# Mutations at the interface of a minibinder and a PIN domain protein

The target is a PIN domain protein from Spirochaetales.

Target sequence: MKSILIDSSAWIEYFRGNEKYRYIKNLIYSNITCTNDLILTELLPSIIHRKEKHLEELLNRLTKYEMKINWNELQEIQVMNYTHGYNNIGITDLMIAQNCLQNNLKIIAQDKHFNEMAEYIPIRIYEQDKV

Starting minibinder sequence: NPEVEEALEELAEYKEVLEELVEIYEEAAENGDVEKVEEVLEEMKELFKEFDEFAEKNKDLDPKLKQMLIYMLIIILAAILAAENFIEEAKAQQ

Folding the sequences together gives this model.
């Protein structure tokens, strides 16, 4: 049911009021967004430190997809990344990509790494203007 | 369920108010009108307070409604944070 995963980088830019990410509001209204514990772990510490209590509570109530780690698959993806010349993709991006693959999710992220992996792995990138 | 339908109607009214405030914020920010952004920020905070009370009152009526209330709270907070960030950045440039 929920099909759009918003990466921590996109959440941060949305909260900053970045015009590029204003469309995220419409996705939230449409009740199709989701998260996972890794994204929340990247996002929540800063929010907790700033004492944004309401936002912390609300983000923890978002729909989450369980992260089921297949370590061999992550290793295979990283080898493919190296083979294609992408040497700086971190393990957290691999885990997020795996979560998307397992749940057939589209991802919104500022980070170029998901677009790079999408060249050879069936990672689905959300595109606002796609027809 | 008439109680859920009444809550959905009120939710739609809150959504309209928020969209009006967001339009005011976006125009003011585009024009660099920091004082106007400060004014609309206070209106958004009042909206959040009113909506938070509404959400608390209605949170147990229906699971789908509960999710919609949570999402609306996030959207109002995002608007508040955007306005606060604009003000902070504008003051740092002065």
């Amino acid at each position: 049911m929920k099909s759009i995963l918003i990466d921590s980088s996109a959440w941060i830019e949305y909260f900053r009021g970045n015009e590029k990410y204003r469309y995220i509001k419409n996705l939230i209204y449409s009740n199709i967004t989701c998260t996972n514990d890794l994204i929340l772990t990247e996002l929540l510490p800063s929010i907790i430190h700033r004492k944004e209590k309401h936002l912390e509570e609300l983000l923890n109530r978002l729909t989450k997809y369980e992260m089921k780690i297949n370590w061999n698959e992550l290793q295979e993806i990283q080898v493919m990344n190296y083979t294609h010349g992408y040497n700086n993709i971190g393990i957290t991006d691999l885990m997020i990509a795996q979560n998307c693959l397992q749940n057939n999710l589209k991802i919104i992220a500022q980070d170029k790494h998901f677009n790079e992996m999408a060249e050879y792995i069936p990672i689905r990138i959300y595109e606002q203007d796609k027809v | 369920n008439p109680e859920v339908e009444e809550a959905l109607e009120e939710l739609a009214e809150y959504k309209e108010v928020l969209e009006e405030l967001v339009e005011i914020y976006e125009e003011a920010a585009e024009n660099g009108d920091v004082e106007k952004v400060e004014e609309v920020l206070e209106e958004m905070k009042e909206l959040f307070k009113e909506f938070d009370e509404f959400a608390e009152k209605n949170k147990d009526l229906d699971p789908k409604l509960k999710q919609m209330l949570i999402y609306m709270l996030i959207i109002i907070l995002a608007a508040i944070l955007a306005a606060e960030n604009f003000i902070e950045e504008a003051k740092a440039q002065q």

All structures and effects described here are predictions from computation, and none has been checked by experiment.

## The binder's third helix

The first step puts phenylalanine in place of binder Tyr71, which hydrogen-bonds to target Lys2 and Asn31 and rests against Ile28, Asn31 and Leu62. The mutation is predicted to impair binding. Phenylalanine keeps the packing but, lacking a hydroxyl, forms neither hydrogen bond, which suggests that a polar group is useful here. The starting design remains the parent sequence, the best design so far and the basis for the next step.

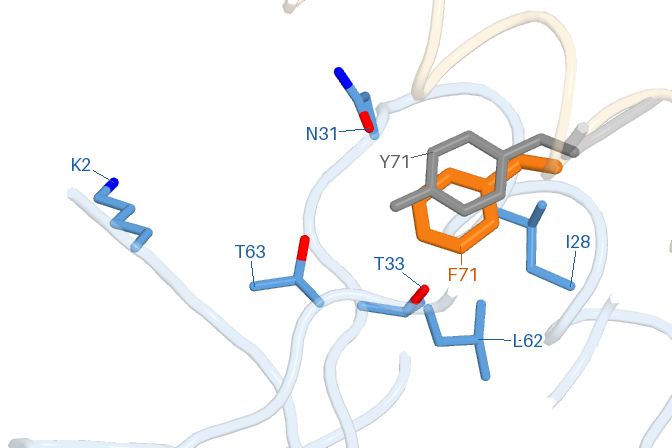
Phenylalanine (orange) in place of binder Tyr71 (gray), with target residues including Lys2, Ile28, Asn31 and Leu62 in blue. Dashes in these pictures mark polar contacts in a single prediction; the description keeps to bonds found in a majority of the models.

Next comes phenylalanine in place of binder Ala82, whose backbone hydrogen-bonds to that of target Phe15. The calculation strongly disfavors it. The binder docks differently, with the new ring against target Arg61. A bond between backbones needs a close approach, which probably leaves no room for so large a side chain.

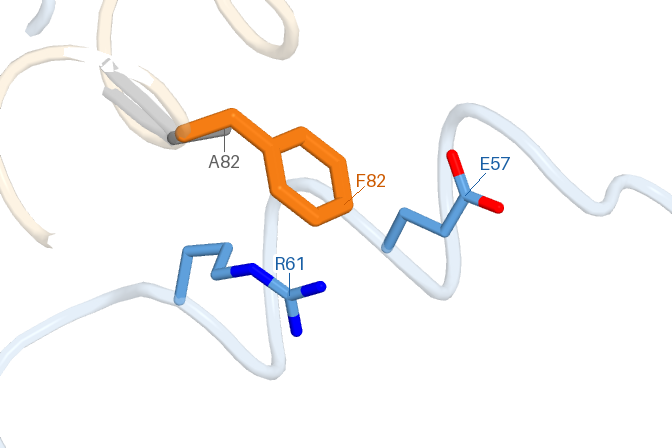
Phenylalanine in place of Ala82 near target Glu57 and Arg61, with the old binder overlaid on the new pose.

Valine in place of Ile70 is then paired with phenylalanine in place of Leu81. In the parent sequence, Ile70 touches target Leu58 and Arg61, and Leu81 touches target Phe15. Together the mutations are expected to hurt. Val70 keeps both partners, Phe81 reaches target Glu52 and Leu55 as well as Phe15, and binder Ile74 also meets Phe15. The added contacts do not explain the decline, and neither mutation can be singled out.

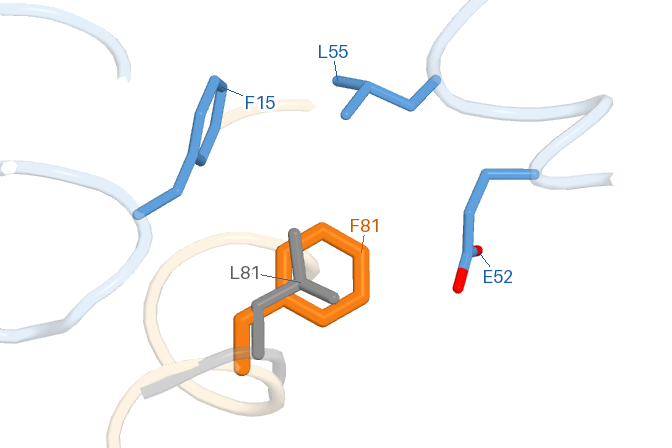
Phenylalanine in place of Leu81, beside target Phe15, Glu52 and Leu55.

## Around target Tyr29, His54 and Leu58

Valine in place of Ile70, the binder residue on target Leu58 and Arg61, appears again, now with glutamine in place of Lys15, which lies against target Tyr29. This pair is predicted to diminish binding. Both new residues keep the old partners, so the contacts offer no clear cause. Val70 is common to this step and the previous one, hinting that the shorter side chain fits less well, but it is never tested alone.

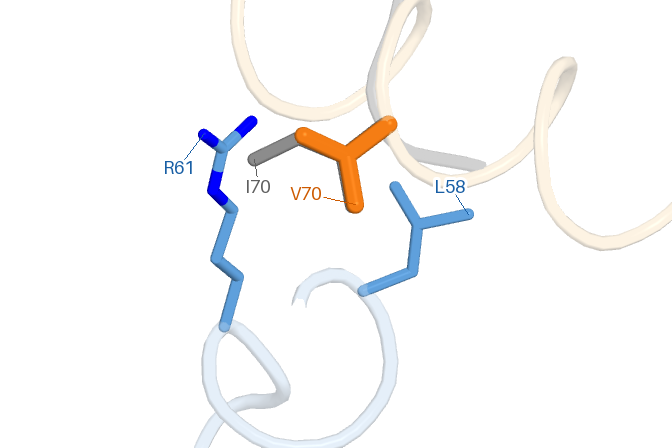
Valine in place of Ile70, with target Leu58 and Arg61.

The following step combines arginine in place of Lys15 with leucine in place of Phe48, on the binder's second helix. The original residues touch target Tyr29 and His54, respectively. Binding is predicted to be greatly impaired. The binder shifts, leaving Arg15 without a stable partner and bringing Leu48 to target Tyr29. Losing the aromatic contact with His54 may contribute, though the two mutations cannot be separated.

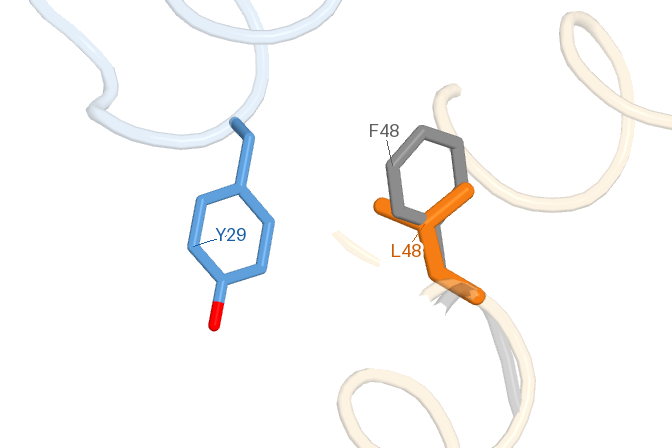
Leucine in place of Phe48 near target Tyr29, with the old binder superimposed on the new pose.

Valine in place of Leu77 comes with methionine in place of Ala82. Binder Leu77 sits against target His54 and Leu55, while Ala82 makes the backbone bond to target Phe15. The combination is expected to hurt badly. In a different binding arrangement, Val77 lies on target Ile28 and Tyr29, and Met82 only grazes Glu57. Both variants that enlarge position 82 thus relocate the binder, consistent with crowding, although shortening Leu77 could also matter.

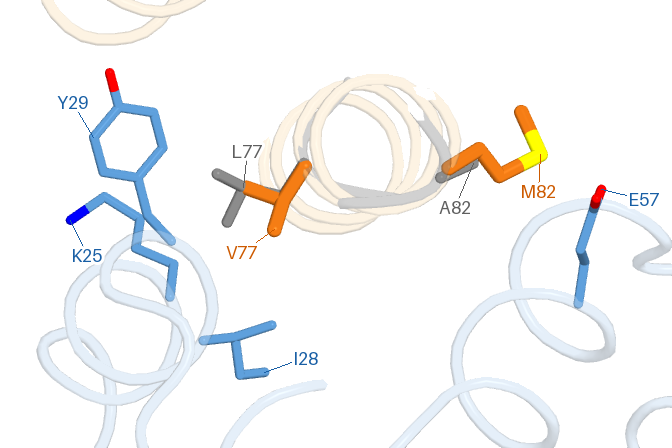
Valine in place of Leu77 and methionine in place of Ala82, with target Lys25, Ile28, Tyr29 and Glu57 and the old binder overlaid on the new pose.

Binder Ile75 nestles against target Lys25, Ile28 and Tyr29. Leucine in place of Ile75 is disfavored by the calculation. It touches the same residues, but contacts change elsewhere: binder Ile70 leaves target Leu58, binder Tyr71 trades its hydrogen bond to Asn31 for one to the backbone of target Thr33, and binder Glu26 gains a salt bridge to target Lys25. Moving the side chain's branch point may alter how the helix seats.

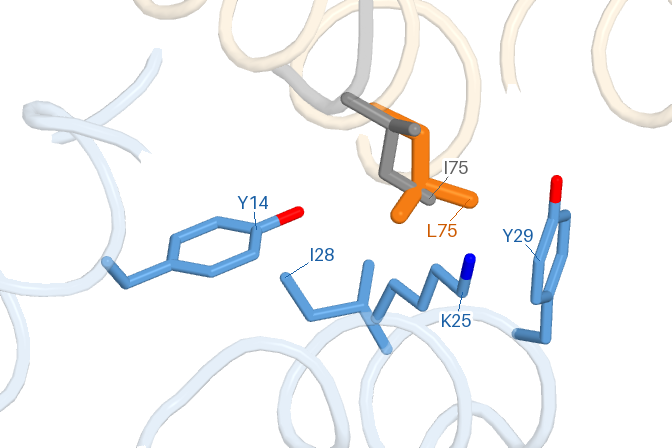
Leucine in place of Ile75, among target Tyr14, Lys25, Ile28 and Tyr29.

Another step introduces arginine in place of Phe48, which touches target His54, and phenylalanine in place of Ala78, which touches target Tyr14 and Phe15. The pair is predicted to diminish binding sharply, and the parent sequence is still the starting design. The binder cannot be placed reliably, so no new contacts can be assigned. A ring may not fit where alanine sat, but the new charge at position 48 could equally be responsible.

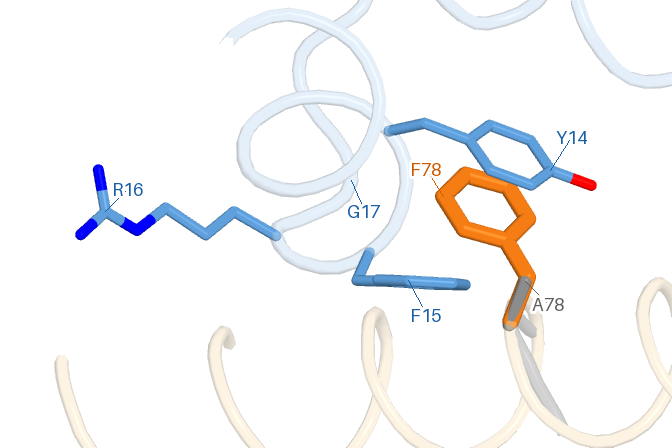
Phenylalanine in place of Ala78 near target Tyr14, Phe15, Arg16 and Gly17, with the variant superimposed on the earlier pose.

## Around target Arg16 and Arg22

Tyrosine in place of Glu26 is tried together with tyrosine in place of Asn85. Glu26, on the binder's first helix, lies against target Arg22 in a salt bridge, and Asn85 hydrogen-bonds to the backbone of target Arg16. This step is predicted to improve binding, and both mutations enter the parent sequence. Tyr26 hydrogen-bonds to the backbone of target Gly17 and contacts target Glu19 and Arg22, while Tyr85 meets target Phe15, Arg16 and Arg50. Binder Glu23 and Glu88 gain salt bridges to Arg22 and Arg50, respectively. Aromatic rings pack well against arginine, which may explain the gain, though this step does not show what each contributes.

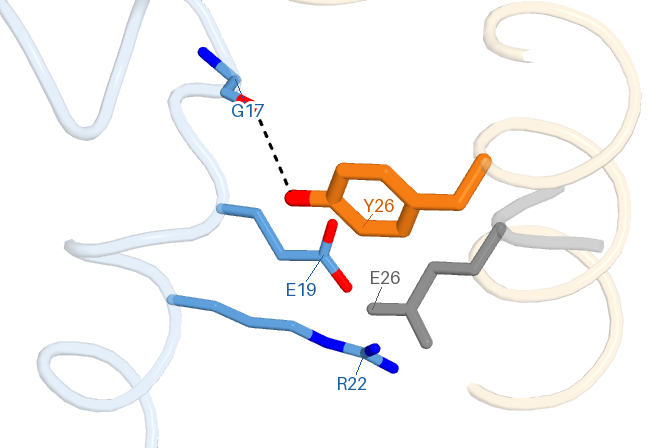
Tyrosine in place of Glu26, with target Gly17, Glu19 and Arg22.

Glutamate in place of Tyr26 then reverses one of these mutations, removing the ring from target Gly17, Glu19 and Arg22. The reversal is heavily disfavored by the calculation. Glu26 recovers its salt bridge to Arg22, but the binder shifts, and its Glu19, Glu23 and Tyr71 lose their polar links to target Lys25, Arg22 and Lys2, respectively. Tyr26 therefore matters when Tyr85 is present, perhaps by holding the first helix in position.

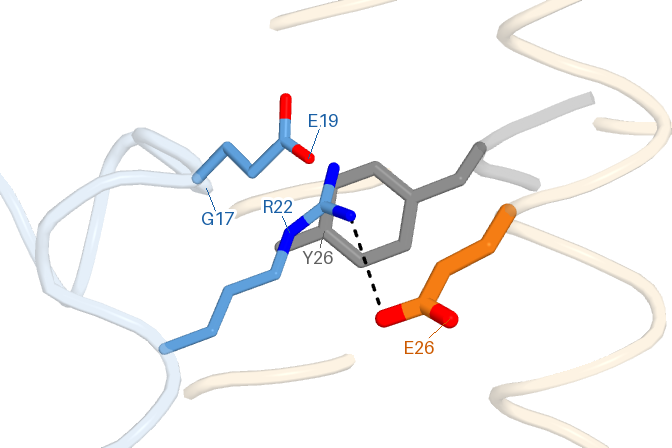
Glutamate in place of Tyr26, with target Gly17, Glu19 and Arg22.

Binder Tyr85 contacts target Phe15, Arg16 and Arg50. With glutamine in place of Tyr85, binding is predicted to diminish greatly. Glutamine only brushes Phe15 and Arg16, and the binder loses both the Ala82 backbone bond and the Glu88 salt bridge. The broad ring seems to steady this end of the third helix better than a flexible amide does.

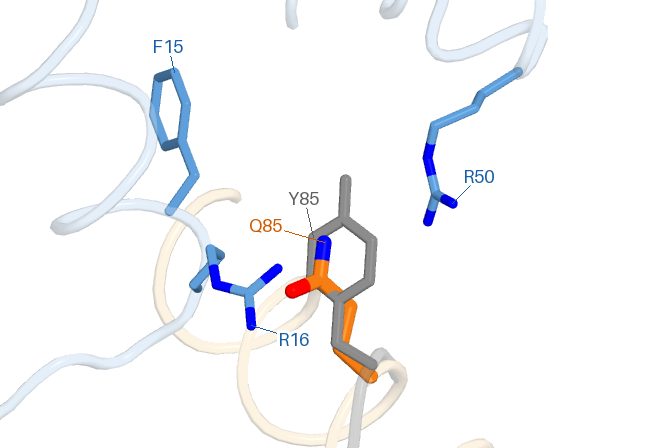
Glutamine in place of Tyr85, beside target Phe15, Arg16 and Arg50.

## Along the third helix and near target Ile28

Lysine in place of Ile70 is combined with glutamine in place of Glu84. Binder Ile70 rests on target Leu58 and Arg61, while Glu84 forms a salt bridge with target Arg50 but also lies near the similarly charged Glu52. These mutations are expected to hurt severely. The binder adopts another pose, with Lys70 touching target Phe15 and bonding to its backbone, and Gln84 against target Asn31. A positive charge probably suits the Leu58 and Arg61 surface poorly, although the lost salt bridge may share the blame.

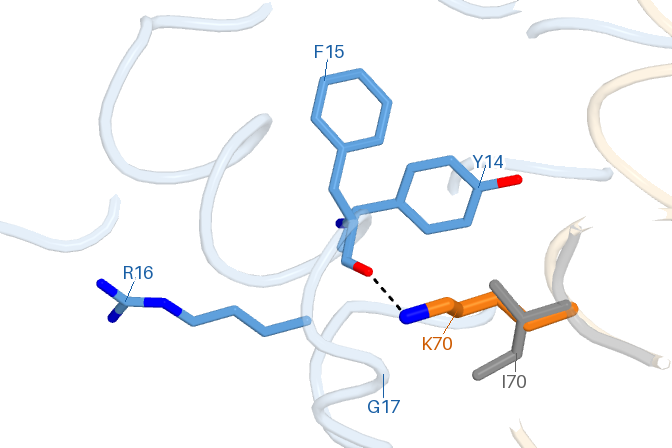
Lysine in place of Ile70 near target Tyr14, Phe15, Arg16 and Gly17, with the old binder overlaid on the new pose.

The next step puts glutamine in place of Lys15, on target Tyr29, and asparagine in place of Tyr85, on target Phe15, Arg16 and Arg50. The calculation disfavors this by a wide margin. Gln15 still meets Tyr29, but Asn85 hardly reaches Arg16, and binder Tyr71 loses its hydrogen bond to target Asn31. The result resembles that of glutamine at position 85 and points to the missing ring, without excluding a cost from Gln15.

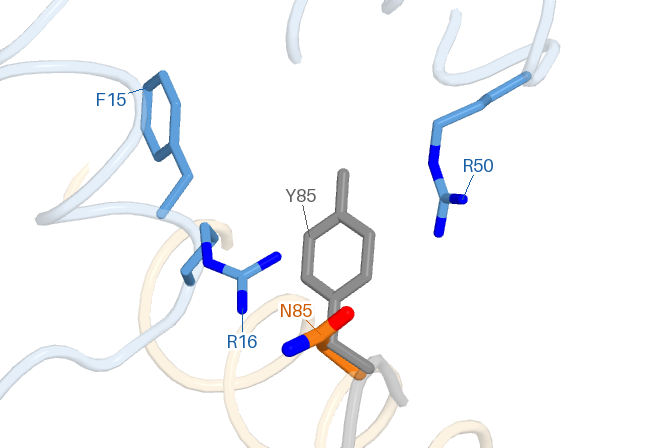
Asparagine in place of Tyr85, beside target Phe15, Arg16 and Arg50.

Asparagine in place of Tyr71 changes the binder residue that hydrogen-bonds to target Lys2 and Asn31 and lies against Ile28 and Leu62. The mutation is predicted to boost binding and joins the parent sequence. Asn71 touches Ile28 and hydrogen-bonds to its backbone and to Asn31, while binder Glu19 gains a hydrogen bond to target Tyr29. The gain comes even though binder Tyr26 loses its bond to Gly17 and Tyr85 its contacts with Phe15 and Arg50. Taken with the phenylalanine result, this suggests that well-placed hydrogen bonds matter more than a ring at position 71.

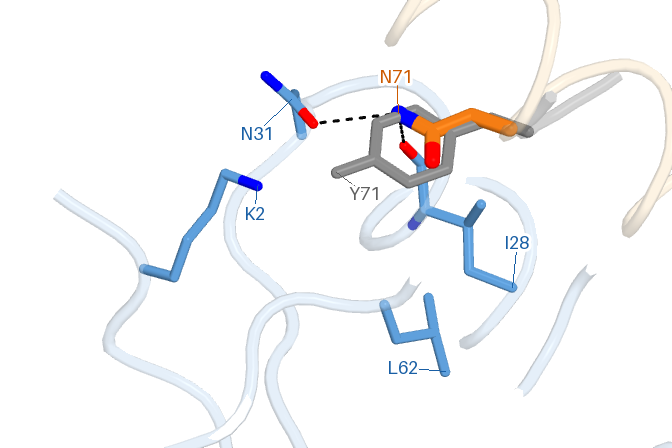
Asparagine in place of Tyr71, among target Lys2, Ile28, Asn31 and Leu62.

In the new parent sequence, binder Ile70 touches only target Arg61. Leucine in place of Ile70 is predicted to leave binding about the same and is not kept. Leucine reaches target Leu58 as well as Arg61, so either aliphatic residue of this size appears adequate.

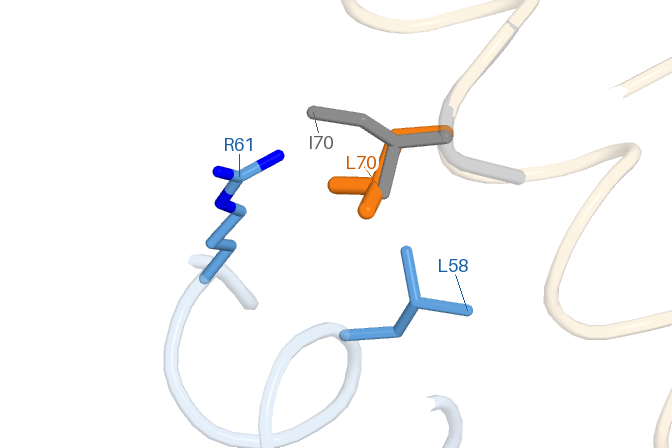
Leucine in place of Ile70, with target Leu58 and Arg61.

Valine in place of Ile75 shortens the side chain facing target Lys25, Ile28 and Tyr29. It is expected neither to help nor to hurt appreciably, and isoleucine stays. Valine keeps the same partners. Binder Glu19 exchanges its bond to Tyr29 for a salt bridge to target Arg22, and binder Tyr26 regains its bond to target Gly17. Valine, like isoleucine and unlike leucine, branches next to the backbone, which may be why it is tolerated.

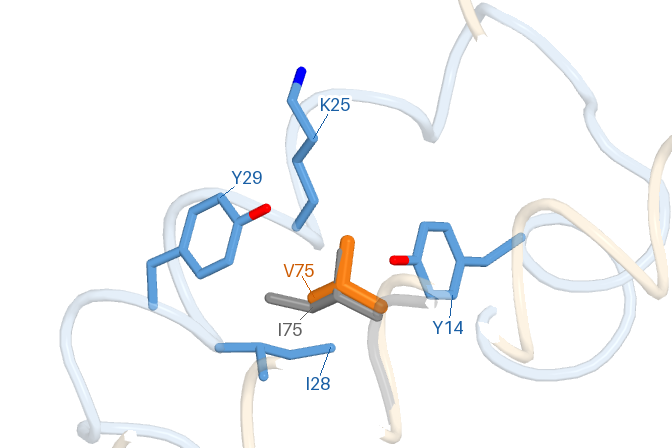
Valine in place of Ile75, among target Tyr14, Lys25, Ile28 and Tyr29.

Binder Ile74 rests on target Leu58. Tyrosine in place of Ile74 is predicted to impair binding severely and is discarded. The ring contacts target Leu59 as well as Leu58, while binder Glu19 loses its hydrogen bond to target Tyr29. These changes hardly account for so large an effect, but a bulky ring with a polar tip may fit this nonpolar patch poorly.

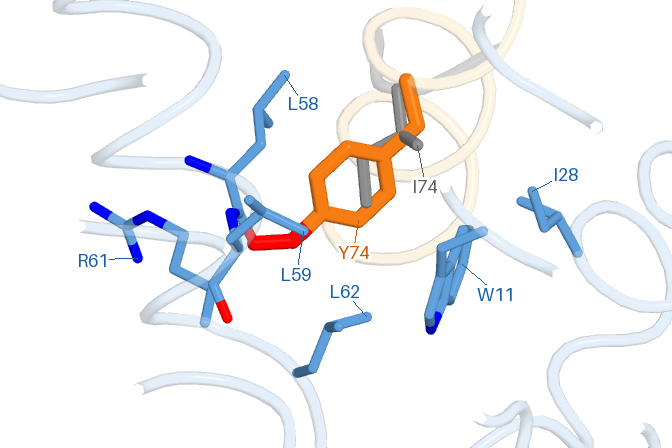
Tyrosine in place of Ile74, with target residues including Trp11, Leu58, Leu59 and Leu62.

## What the target wants from a binder

The best design overall has tyrosine in place of Glu26, asparagine in place of Tyr71 and tyrosine in place of Asn85. It is predicted to bind far better than the starting design, and its interface is modelled with confidence.

Final sequence: NPEVEEALEELAEYKEVLEELVEIYYEAAENGDVEKVEEVLEEMKELFKEFDEFAEKNKDLDPKLKQMLINMLIIILAAILAAEYFIEEAKAQQ

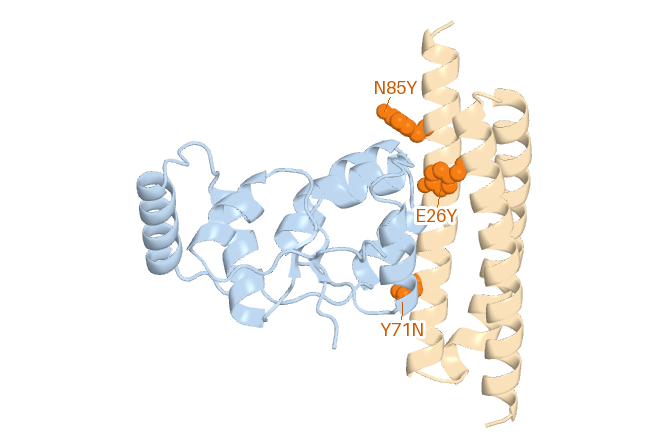
The final complex, with the target in pale blue, the binder in pale orange and the side chains that differ from the start as orange spheres.

The predictions favor a binder whose third helix lays aliphatic side chains along target Phe15, Ile28, Leu55 and Leu58. Isoleucine or leucine suits binder position 70, isoleucine suits 74, and isoleucine or valine suits 75. Leu77 and Leu81 complete this surface, with Lys15 and Phe48 alongside, although these residues are changed only in pairs. Small residues appear preferable at 82 and, less certainly, at 78, where the helix comes close to target Phe15.

Around this core, the calculation favors tyrosine at binder positions 26 and 85, against target Arg22 and Arg16, and asparagine at 71, hydrogen-bonded to the target's Ile28 backbone and Asn31. Binder Glu19 and Glu23, never mutated here, supply modelled salt bridges to target Lys25 and Arg22.

The predictions argue against bulky rings at binder positions 74 and 82, leucine at 75, phenylalanine at 71, and exchanging Tyr26 for glutamate or Tyr85 for an amide. Positive charges at 48 and 70 are also suspect, on the evidence of paired mutations alone. Several disfavored variants gain contacts, so the fit of each side chain appears to count for more than how much of the target it touches.